# Building a minibinder around a loop methionine

A methionine sits in a loop of the Integron Cassette Protein Hfx-Cass5 domain-containing protein from Bacteroidota, offering a flexible, greasy side chain for a partner to gather around. Here that partner is a helical minibinder of 94 residues.

Target sequence: MIQTDNIKSIEIDREGKLHVVTDMTTYPMIYRTATEVHWDVDKHSLYSPKPREWSYIKWYSHILDVCKTECSCKLLLTTETTWVNVPEELKNEIIEITPENR

Starting binder: SKKKTKKELKIDKEVRKKFAKYLMVQMTKIIPGLTKREKKILSDFLKEYVENSDVEEQRRILESKDPDKEVAKHIKKNNVVPQFLNYLKKELKQ

Folding the sequences together gives this model.
């Protein structure tokens, strides 16, 4: 059974790591099963490494895919989702590929 | 960042240990028929799960009127079962 959760915020931190801040669900063990997807308990976020070979949008898509396929949760954008240090072009790419909860 | 004392860290460790025991009880009710090996893998998973989770939430649940009920809610809210099953699948391939 697939659960849904809302994305509270999408942030790029000072180290250039992409964070997807979830509203309710947590993923403390995701790093054991997913390539380079980690859980930050303090930020309440899934995060990936600073891009090297993969683009930001590819890492973002990977986070969504792992959460759905390995943890049975679809992450949804809402009108209340906040954006921190995310370039406008990347924001538009993220909106295009992410399901919305209206 | 605020640094916790040795006493606070010891208390946190006991909270996590207790929470893992409650998780074990509830998880084995939700997933009946686990083998002894699978229960060992679950125990290891839960020990690490609580280490990587918010200890303040764990304390609040343990201090609640019905910790067993609140732990069951936590498992559902956080999709602990799918996370464990995926972990178990990977561990059994090794």
């Amino acid at each position: 059974m697939i659960q849904t959760d809302n994305i509270k915020s999408i942030e790029i931190d000072r180290e250039g790591k992409l964070h997807v801040v979830t509203d309710m669900t947590t993923y403390p063990m995701i790093y054991r099963t997913a390539t380079e997807v980690h859980w930050d308990v303090d930020k309440h976020s899934l995060y990936s490494p600073k891009p090297r070979e993969w683009s930001y949008i590819k890492w973002y898509s990977h986070i969504l895919d792992v959460c759905k396929t390995e943890c049975s949760c679809k992450l949804l954008l809402t009108t209340e989702t906040t954006w921190v240090n995310v370039p406008e072009e990347l924001k538009n790419e993220i909106i295009e590929i992410t399901p919305e909860n209206r | 960042s605020k640094k916790k004392t040795k006493k606070e860290l010891k208390i946190d460790k006991e909270v996590r240990k207790k929470f893992a025991k409650y998780l074990m009880v509830q998880m084995t009710k939700i997933i009946p028929g686990l083998t002894k090996r699978e229960k060992k893998i679950l125990s290891d998973f839960l020990k690490e799960y609580v280490e990587n989770s918010d200890v303040e939430e764990q304390r609040r649940i343990l201090e609640s009127k019905d910790p067993d009920k609140e732990v069951a809610k936590h498992i559902k809210k956080n999709n602990v079962v799918p996370q464990f099953l995926n972990y178990l699948k990977k561990e059994l391939k090794q």

The methionine is target Met29, flanked by Pro28 and a helical stretch carrying Tyr31, Arg32 and Thr33. The site also takes in target Gln3, Met24 through Tyr27, and Thr69 through Cys73. The binder approaches with helices 2, 4 and 5.

Each round makes one or more swaps in the parent, meaning the best binder so far. All structures, and all verdicts on whether binding rises, falls or holds, are computed rather than measured.

## Helix 5 and its neighbours

Q: Is the Y49F+D54P+P82K variant predicted to bind more tightly than the starting binder? Binder Tyr49 rests against target Pro28 and Met29, Asp54 grazes target Val41, and Pro82 lies against target Cys71 and Ser72.

A: No, far less tightly, and no reliable bound structure emerges. Losing a hydroxyl, stiffening a loop or bringing a charge into a close contact could each be responsible.

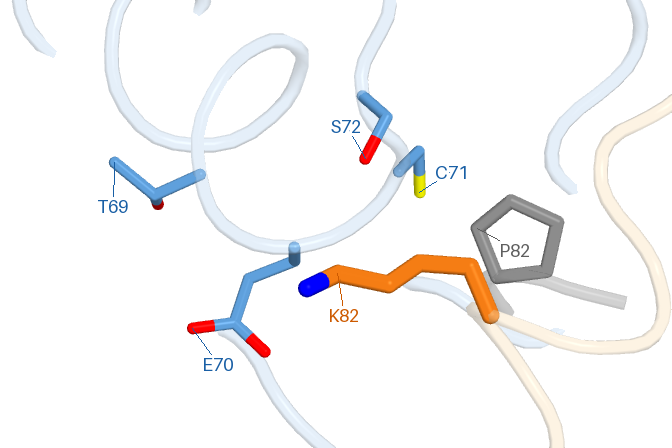
P82K beside target Glu70, Cys71 and Ser72, with the old side chain gray, the new one orange and target residues blue. The close-ups each come from a single predicted structure, whose polar contacts are dashed; some don't hold up in repeat predictions, and the text doesn't count them.

Q: Does P82L+Q83F reduce predicted affinity? Binder Pro82 meets target Cys71 and Ser72, while Gln83 touches target Tyr27 and Cys71 and hydrogen bonds to the target Thr26 backbone.

A: Yes, sharply, leaving the binder's placement uncertain. Phenylalanine cannot make glutamine's hydrogen bond, and enlarging adjacent side chains may crowd this patch.

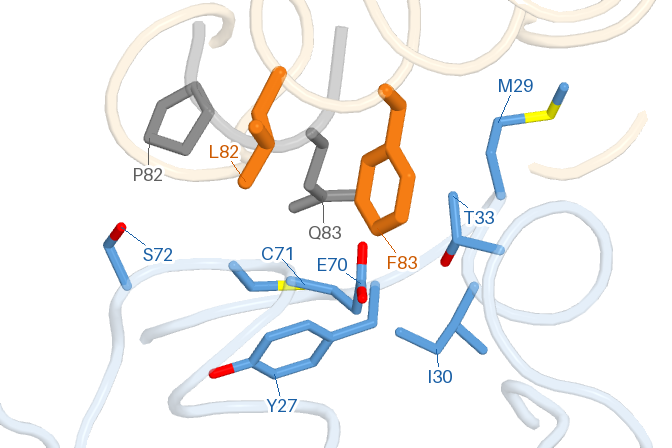
P82L+Q83F near target Tyr27, Met29, Cys71 and Ser72.

Q: After E48Q+N78H+P82S, is the binder expected to attach better? Binder Glu48 touches target Met29, hydrogen bonds to target Tyr31 and forms a salt bridge with target Arg32. Binder Asn78 hydrogen bonds to target Thr26, and Pro82 meets target Cys71 and Ser72.

A: No, much less well, with no dependable model of the complex. Separate parts of the interface change together, so the loss cannot be assigned to one swap.

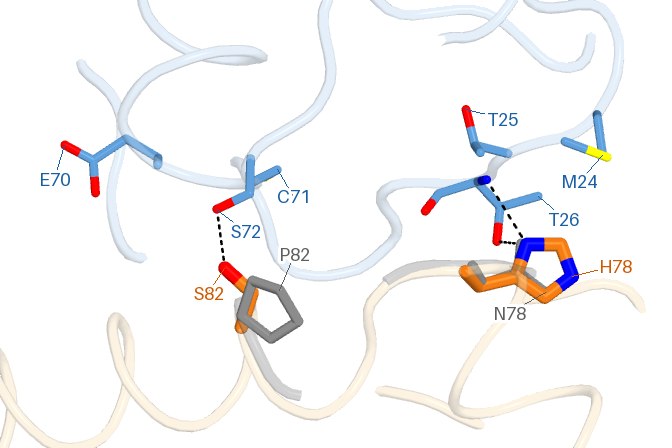
N78H+P82S near target Thr26, Cys71 and Ser72.

Q: What does N86Q do to the modelled strength of the complex? Binder Asn86, on helix 5, touches and hydrogen bonds to target Thr33 and Glu70.

A: It strengthens it, and N86Q joins the parent. Gln86 still nestles against those residues, though without the hydrogen bonds. Its extra methylene may fit more comfortably in this parent, but the contacts do not explain the gain.

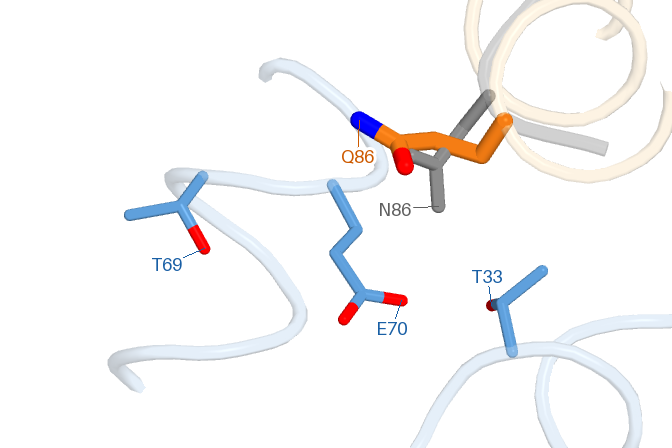
N86Q among target Thr33, Thr69 and Glu70.

Q: Is the K76Q+N79Y+K90T variant predicted to bind more tightly than the parent? Binder Lys76 brushes target Gln3, and Asn79 hydrogen bonds to target Gln3 and the target Cys71 backbone. Binder Lys90 leans on target Thr33 and bonds to its backbone.

A: No, far less tightly, and no clear docking arrangement remains. Tyrosine may be too bulky for the loop position, or threonine too short to match lysine's reach.

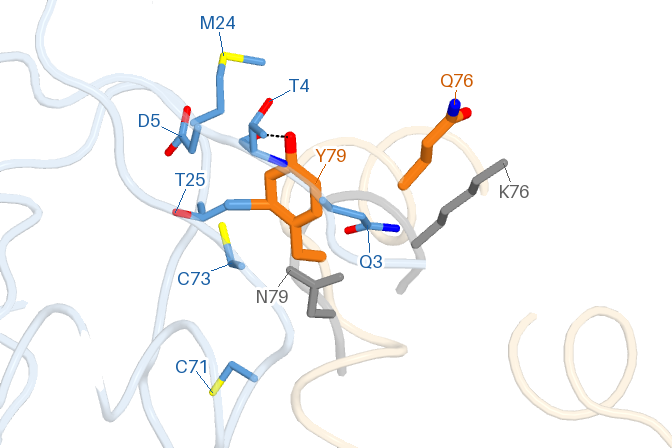
K76Q+N79Y near target Gln3, Thr25, Cys71 and Cys73.

## Along the target's methionine loop

Q: Does F45Y+Y87F reduce predicted affinity? Binder Phe45, on helix 2, touches target Met29, while Tyr87, on helix 5, touches target Met29 and Arg32.

A: No, it raises it, and both swaps carry forward. Tyr45 stays on target Met29, and Phe87 now lies against target Arg32 and Thr33. Binder Lys90 gains a salt bridge to target Glu70, and Asn79 a hydrogen bond to the target Ser72 backbone. Meanwhile, binder Pro82 leaves target Cys71, and Gln83 releases target Thr26 and Tyr27. Adding one hydroxyl and removing another seems to resettle the interface, though neither swap can claim the credit alone.

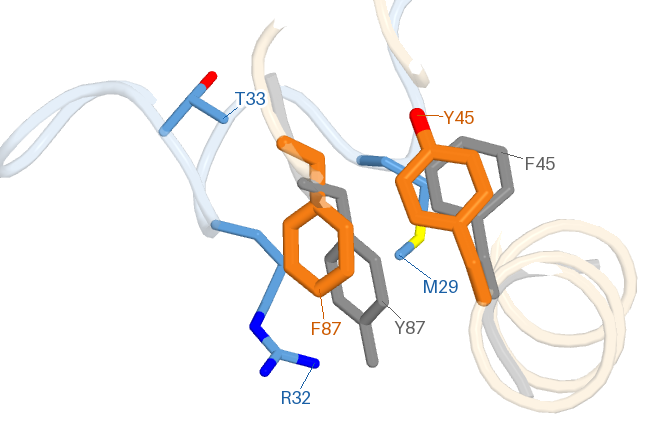
F45Y+Y87F around target Met29, Arg32 and Thr33.

Q: After K77N, is the binder expected to attach better? Binder Lys77, on helix 4, rests on target Met24.

A: No, about as before, so the parent stays. Asn77 gives up that contact and bonds through its backbone to target Gln3, while binder Asn79 loses its bond to target Ser72. These changes may roughly cancel.

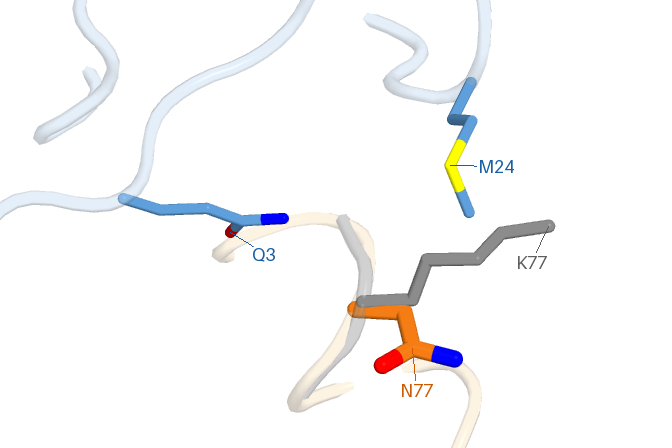
K77N beside target Gln3 and Met24.

Q: What does E48L do to the computed strength of the complex? Binder Glu48, on helix 2, lies against target Met29 and Arg32, pairing with the arginine's charge and hydrogen bonding to target Tyr31.

A: It weakens it. Leu48 keeps only the target Met29 contact. Binder Asn52 moves its hydrogen bond from target Pro28 to Tyr31, the binder Lys77 backbone bonds to target Thr25, and Lys90 loses its packing against target Thr33. Nonpolar contact apparently cannot replace the carboxylate's interactions.

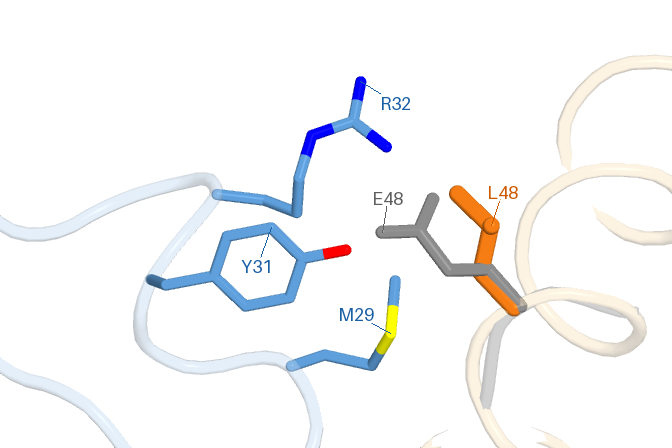
E48L facing target Met29, Tyr31 and Arg32.

Q: Is the N52L+P82L variant predicted to bind more tightly than the parent? Binder Asn52 touches target Pro28 and hydrogen bonds to its backbone, while Pro82 touches target Ser72.

A: No, about as tightly, and neither swap is kept. Leu52 covers target Pro28, and Leu82 reaches target Cys71 and Ser72. Binder Asn79 loses its packing with target Gln3 and its bond to target Ser72. Greasy contact may offset the lost bonds. Leucine's acceptance at 82 also casts suspicion on Q83F in the earlier pairing, although the parent has since changed.

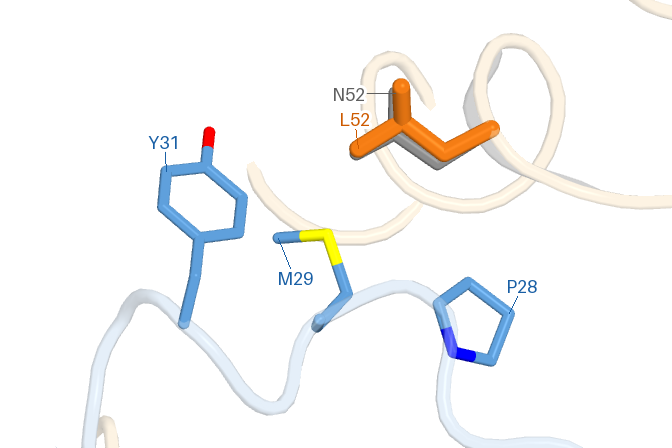
N52L beside target Pro28, Met29 and Tyr31.

Q: Does Y49W+S53L+P82M reduce predicted affinity? Binder Tyr49 covers target Pro28 and Met29, the loop residue Ser53 touches target Pro28, and Pro82 touches target Ser72.

A: Yes, greatly. Trp49 keeps the same partners, Leu53 adds target Thr26, and Met82 shifts to target Cys71. Binder Gln83 regains its bond to target Thr26, but Asn79 loses its bonds to target Gln3 and Ser72. The combined bulk may push the binder's polar loop out of alignment.

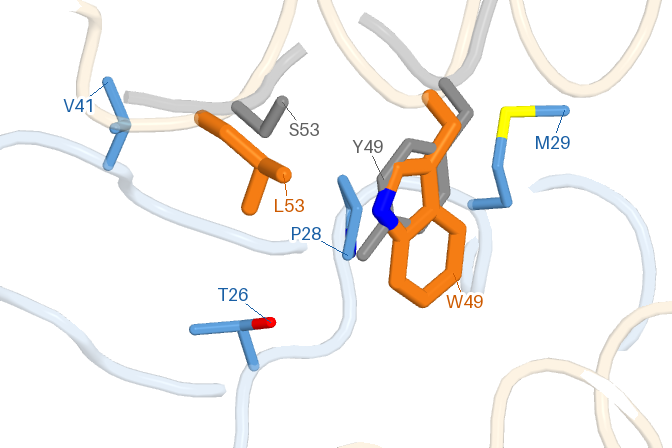
Y49W+S53L near target Thr26, Pro28, Met29 and Val41.

Q: After Y45R+N52V+K90R, is the binder expected to attach better? Binder Tyr45 rests on target Met29, Asn52 bonds to the target Pro28 backbone, and Lys90 links target Thr33 and Glu70.

A: No, far less well, and its bound position is unresolved. Replacing an aromatic ring with a charge beside the methionine is a plausible cause, but valine also removes a hydrogen bonding group, and arginine at 90 changes the shape of the charged tip.

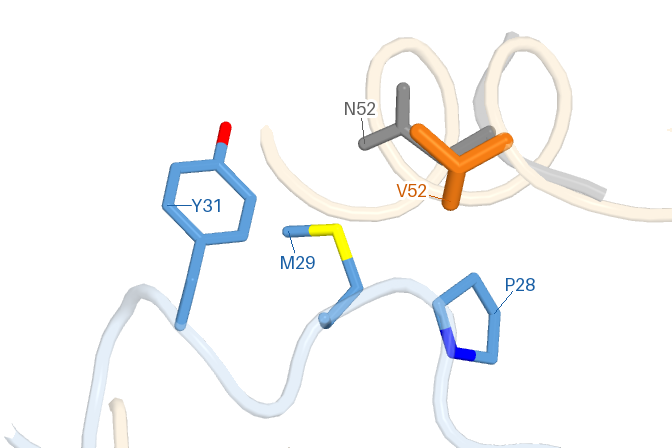
N52V laid onto the parent's pose, near target Pro28, Met29 and Tyr31.

## The target backbone from Thr69 to Cys73

Q: What does V50A+D68S+Q86N do to the modelled strength of the complex? Binder Val50, on helix 2, and Asp68, on helix 4, have no lasting contact with the target. Binder Gln86 touches target Glu70.

A: It strengthens it, and all three swaps enter the parent. The restored Asn86 hydrogen bonds to the backbone of target Thr69 and Glu70, while Ala50 and Ser68 still have no steady partner. The shorter amide may suit the resettled interface, or the other swaps may help indirectly through the binder's fold or charge.

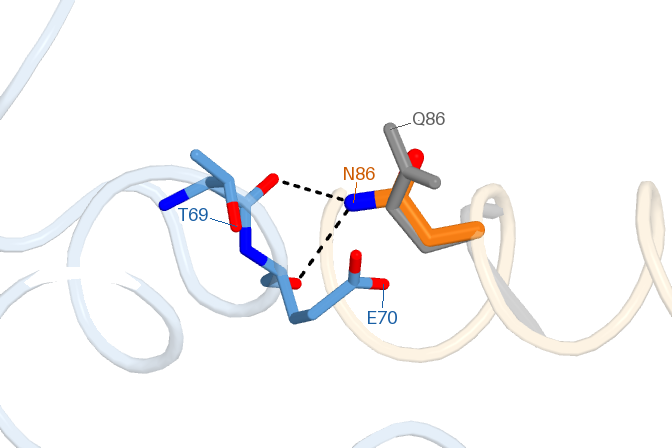
Q86N beside target Thr69 and Glu70.

Q: Is the N79L variant predicted to bind more tightly than the parent? Binder Asn79 touches target Gln3 and hydrogen bonds both to it and to the backbone of target Cys71 and Ser72.

A: No, about as tightly, so asparagine stays. Leu79 tucks against target Gln3, Thr25 and Cys73, and the binder Lys77 backbone bonds to target Thr25. This packing appears to make up for the lost polar network.

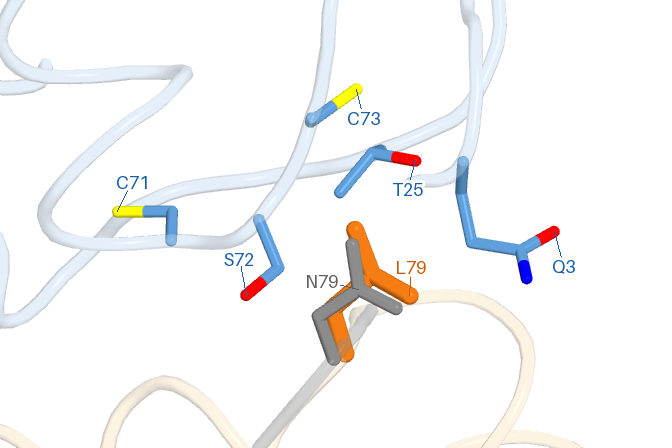
N79L among target Gln3, Thr25, Cys71, Ser72 and Cys73.

## Around target Tyr31 and Arg32

Q: Does E48Q alone reduce predicted affinity? Binder Glu48 still touches target Met29, bonds to target Tyr31 and forms its salt bridge with target Arg32.

A: Yes, it reduces it. Gln48 keeps the methionine contact and hydrogen bonds to target Tyr31 and Arg32, but the salt bridge is gone. Because glutamine is nearly the same shape as glutamate, the missing charge is the likely cause.

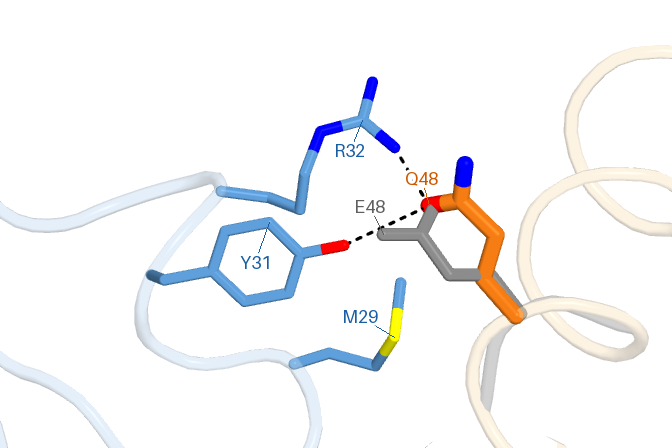
E48Q facing target Met29, Tyr31 and Arg32.

Q: After N52R+Q83M, is the binder expected to attach better? Binder Asn52 touches target Pro28 and bonds to its backbone, and Gln83 rests on target Cys71.

A: No, about as before, and the parent stands. Arg52 lies against target Tyr31, and Met83 spans target Met29 and Cys71. Binder Asn79 loses its packing with target Gln3 and its bonds to the target backbone, perhaps cancelling any benefit.

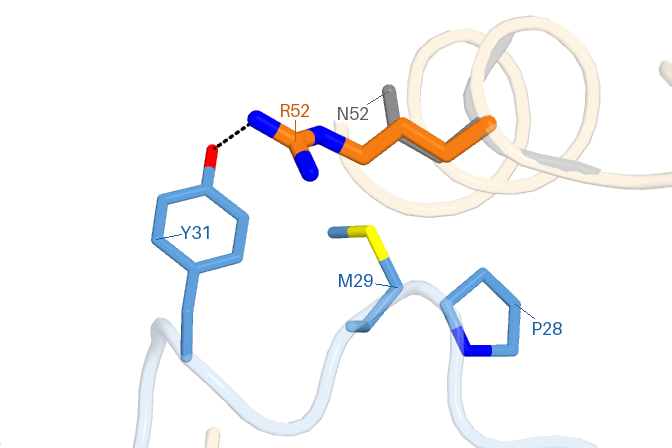
N52R near target Pro28, Met29 and Tyr31.

Q: What does E48M+D54K+Q83Y do to the computed strength of the complex? Binder Glu48 engages target Met29, Tyr31 and Arg32, Asp54 skims target Val41, and Gln83 touches target Cys71.

A: It weakens it severely, leaving no trustworthy bound structure. Removing the charge at 48 and placing a ring at 83 both echo earlier losses, and the charge reversal at 54 may contribute too.

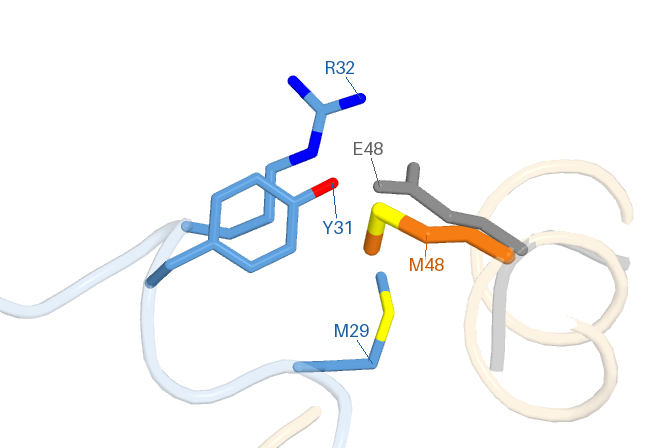
E48M laid onto the parent's pose, near target Met29, Tyr31 and Arg32.

Q: Is the E48D+F87I variant predicted to bind more tightly than the parent? Binder Glu48 holds target Met29, Tyr31 and Arg32, while Phe87 lies against target Arg32 and Thr33.

A: No, far less tightly. Asp48 keeps glutamate's contacts, salt bridge included, but Ile87 touches only target Thr33. Binder Asp54 settles against target Val41, while binder Asn52, Asn86 and Lys90 lose their bonds to the backbone of target Pro28, Thr69 and Thr33, respectively. The shorter acid, the missing ring or both may shift the binder's seating.

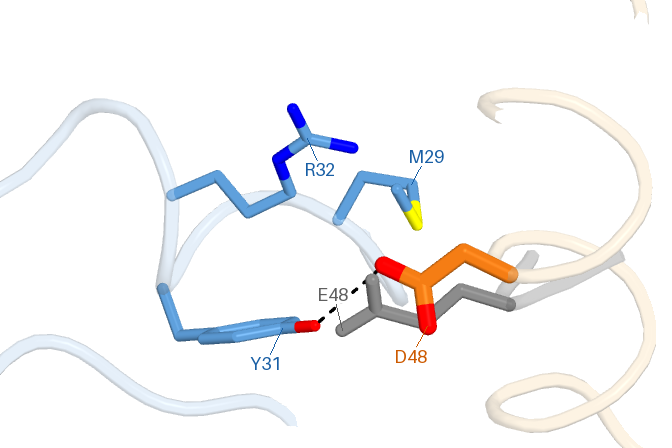
E48D facing target Met29, Tyr31 and Arg32.

## The whole interface

The best design in the series comes from the V50A+D68S+Q86N round and is predicted to bind far better than the start. It differs from the start by F45Y+V50A+D68S+Y87F, since position 86 returns to asparagine.

Final binder: SKKKTKKELKIDKEVRKKFAKYLMVQMTKIIPGLTKREKKILSDYLKEYAENSDVEEQRRILESKDPSKEVAKHIKKNNVVPQFLNFLKKELKQ

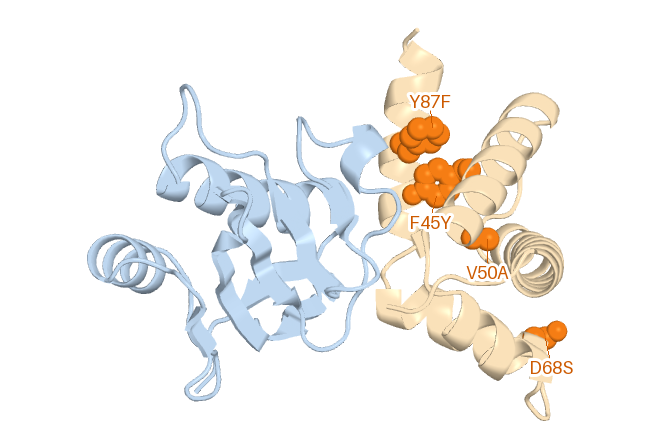
The final complex, with the target pale blue, the binder pale orange and side chains that differ from the start as orange spheres.

The predictions favor a binder that surrounds target Pro28 and Met29 with aromatic rings, here Tyr45 and Tyr49, and lays Phe87 against target Arg32 and Thr33. The clearest preference is for glutamate at binder position 48, facing target Tyr31 and Arg32, where both leucine and glutamine fall short as single swaps.

Around this centre, the favored design reaches the target backbone with polar side chains: Asn52 to target Pro28, Asn78 to target Thr26, Asn79 to target Cys71 and Ser72, and Asn86 to target Thr69 and Glu70. Binder Lys90 bonds to target Thr33 and pairs with target Glu70. There is latitude here. Either amide can serve at 86, depending on the parent, and N79L, N52L+P82L and N52R+Q83M all roughly preserve predicted binding.

The predictions argue most directly against neutralizing binder position 48. With less certainty, because these swaps come in groups, they also disfavor an aromatic ring at 83, giving up the rings at 45 or 87, and adding bulk at 49, 53 and 82 together.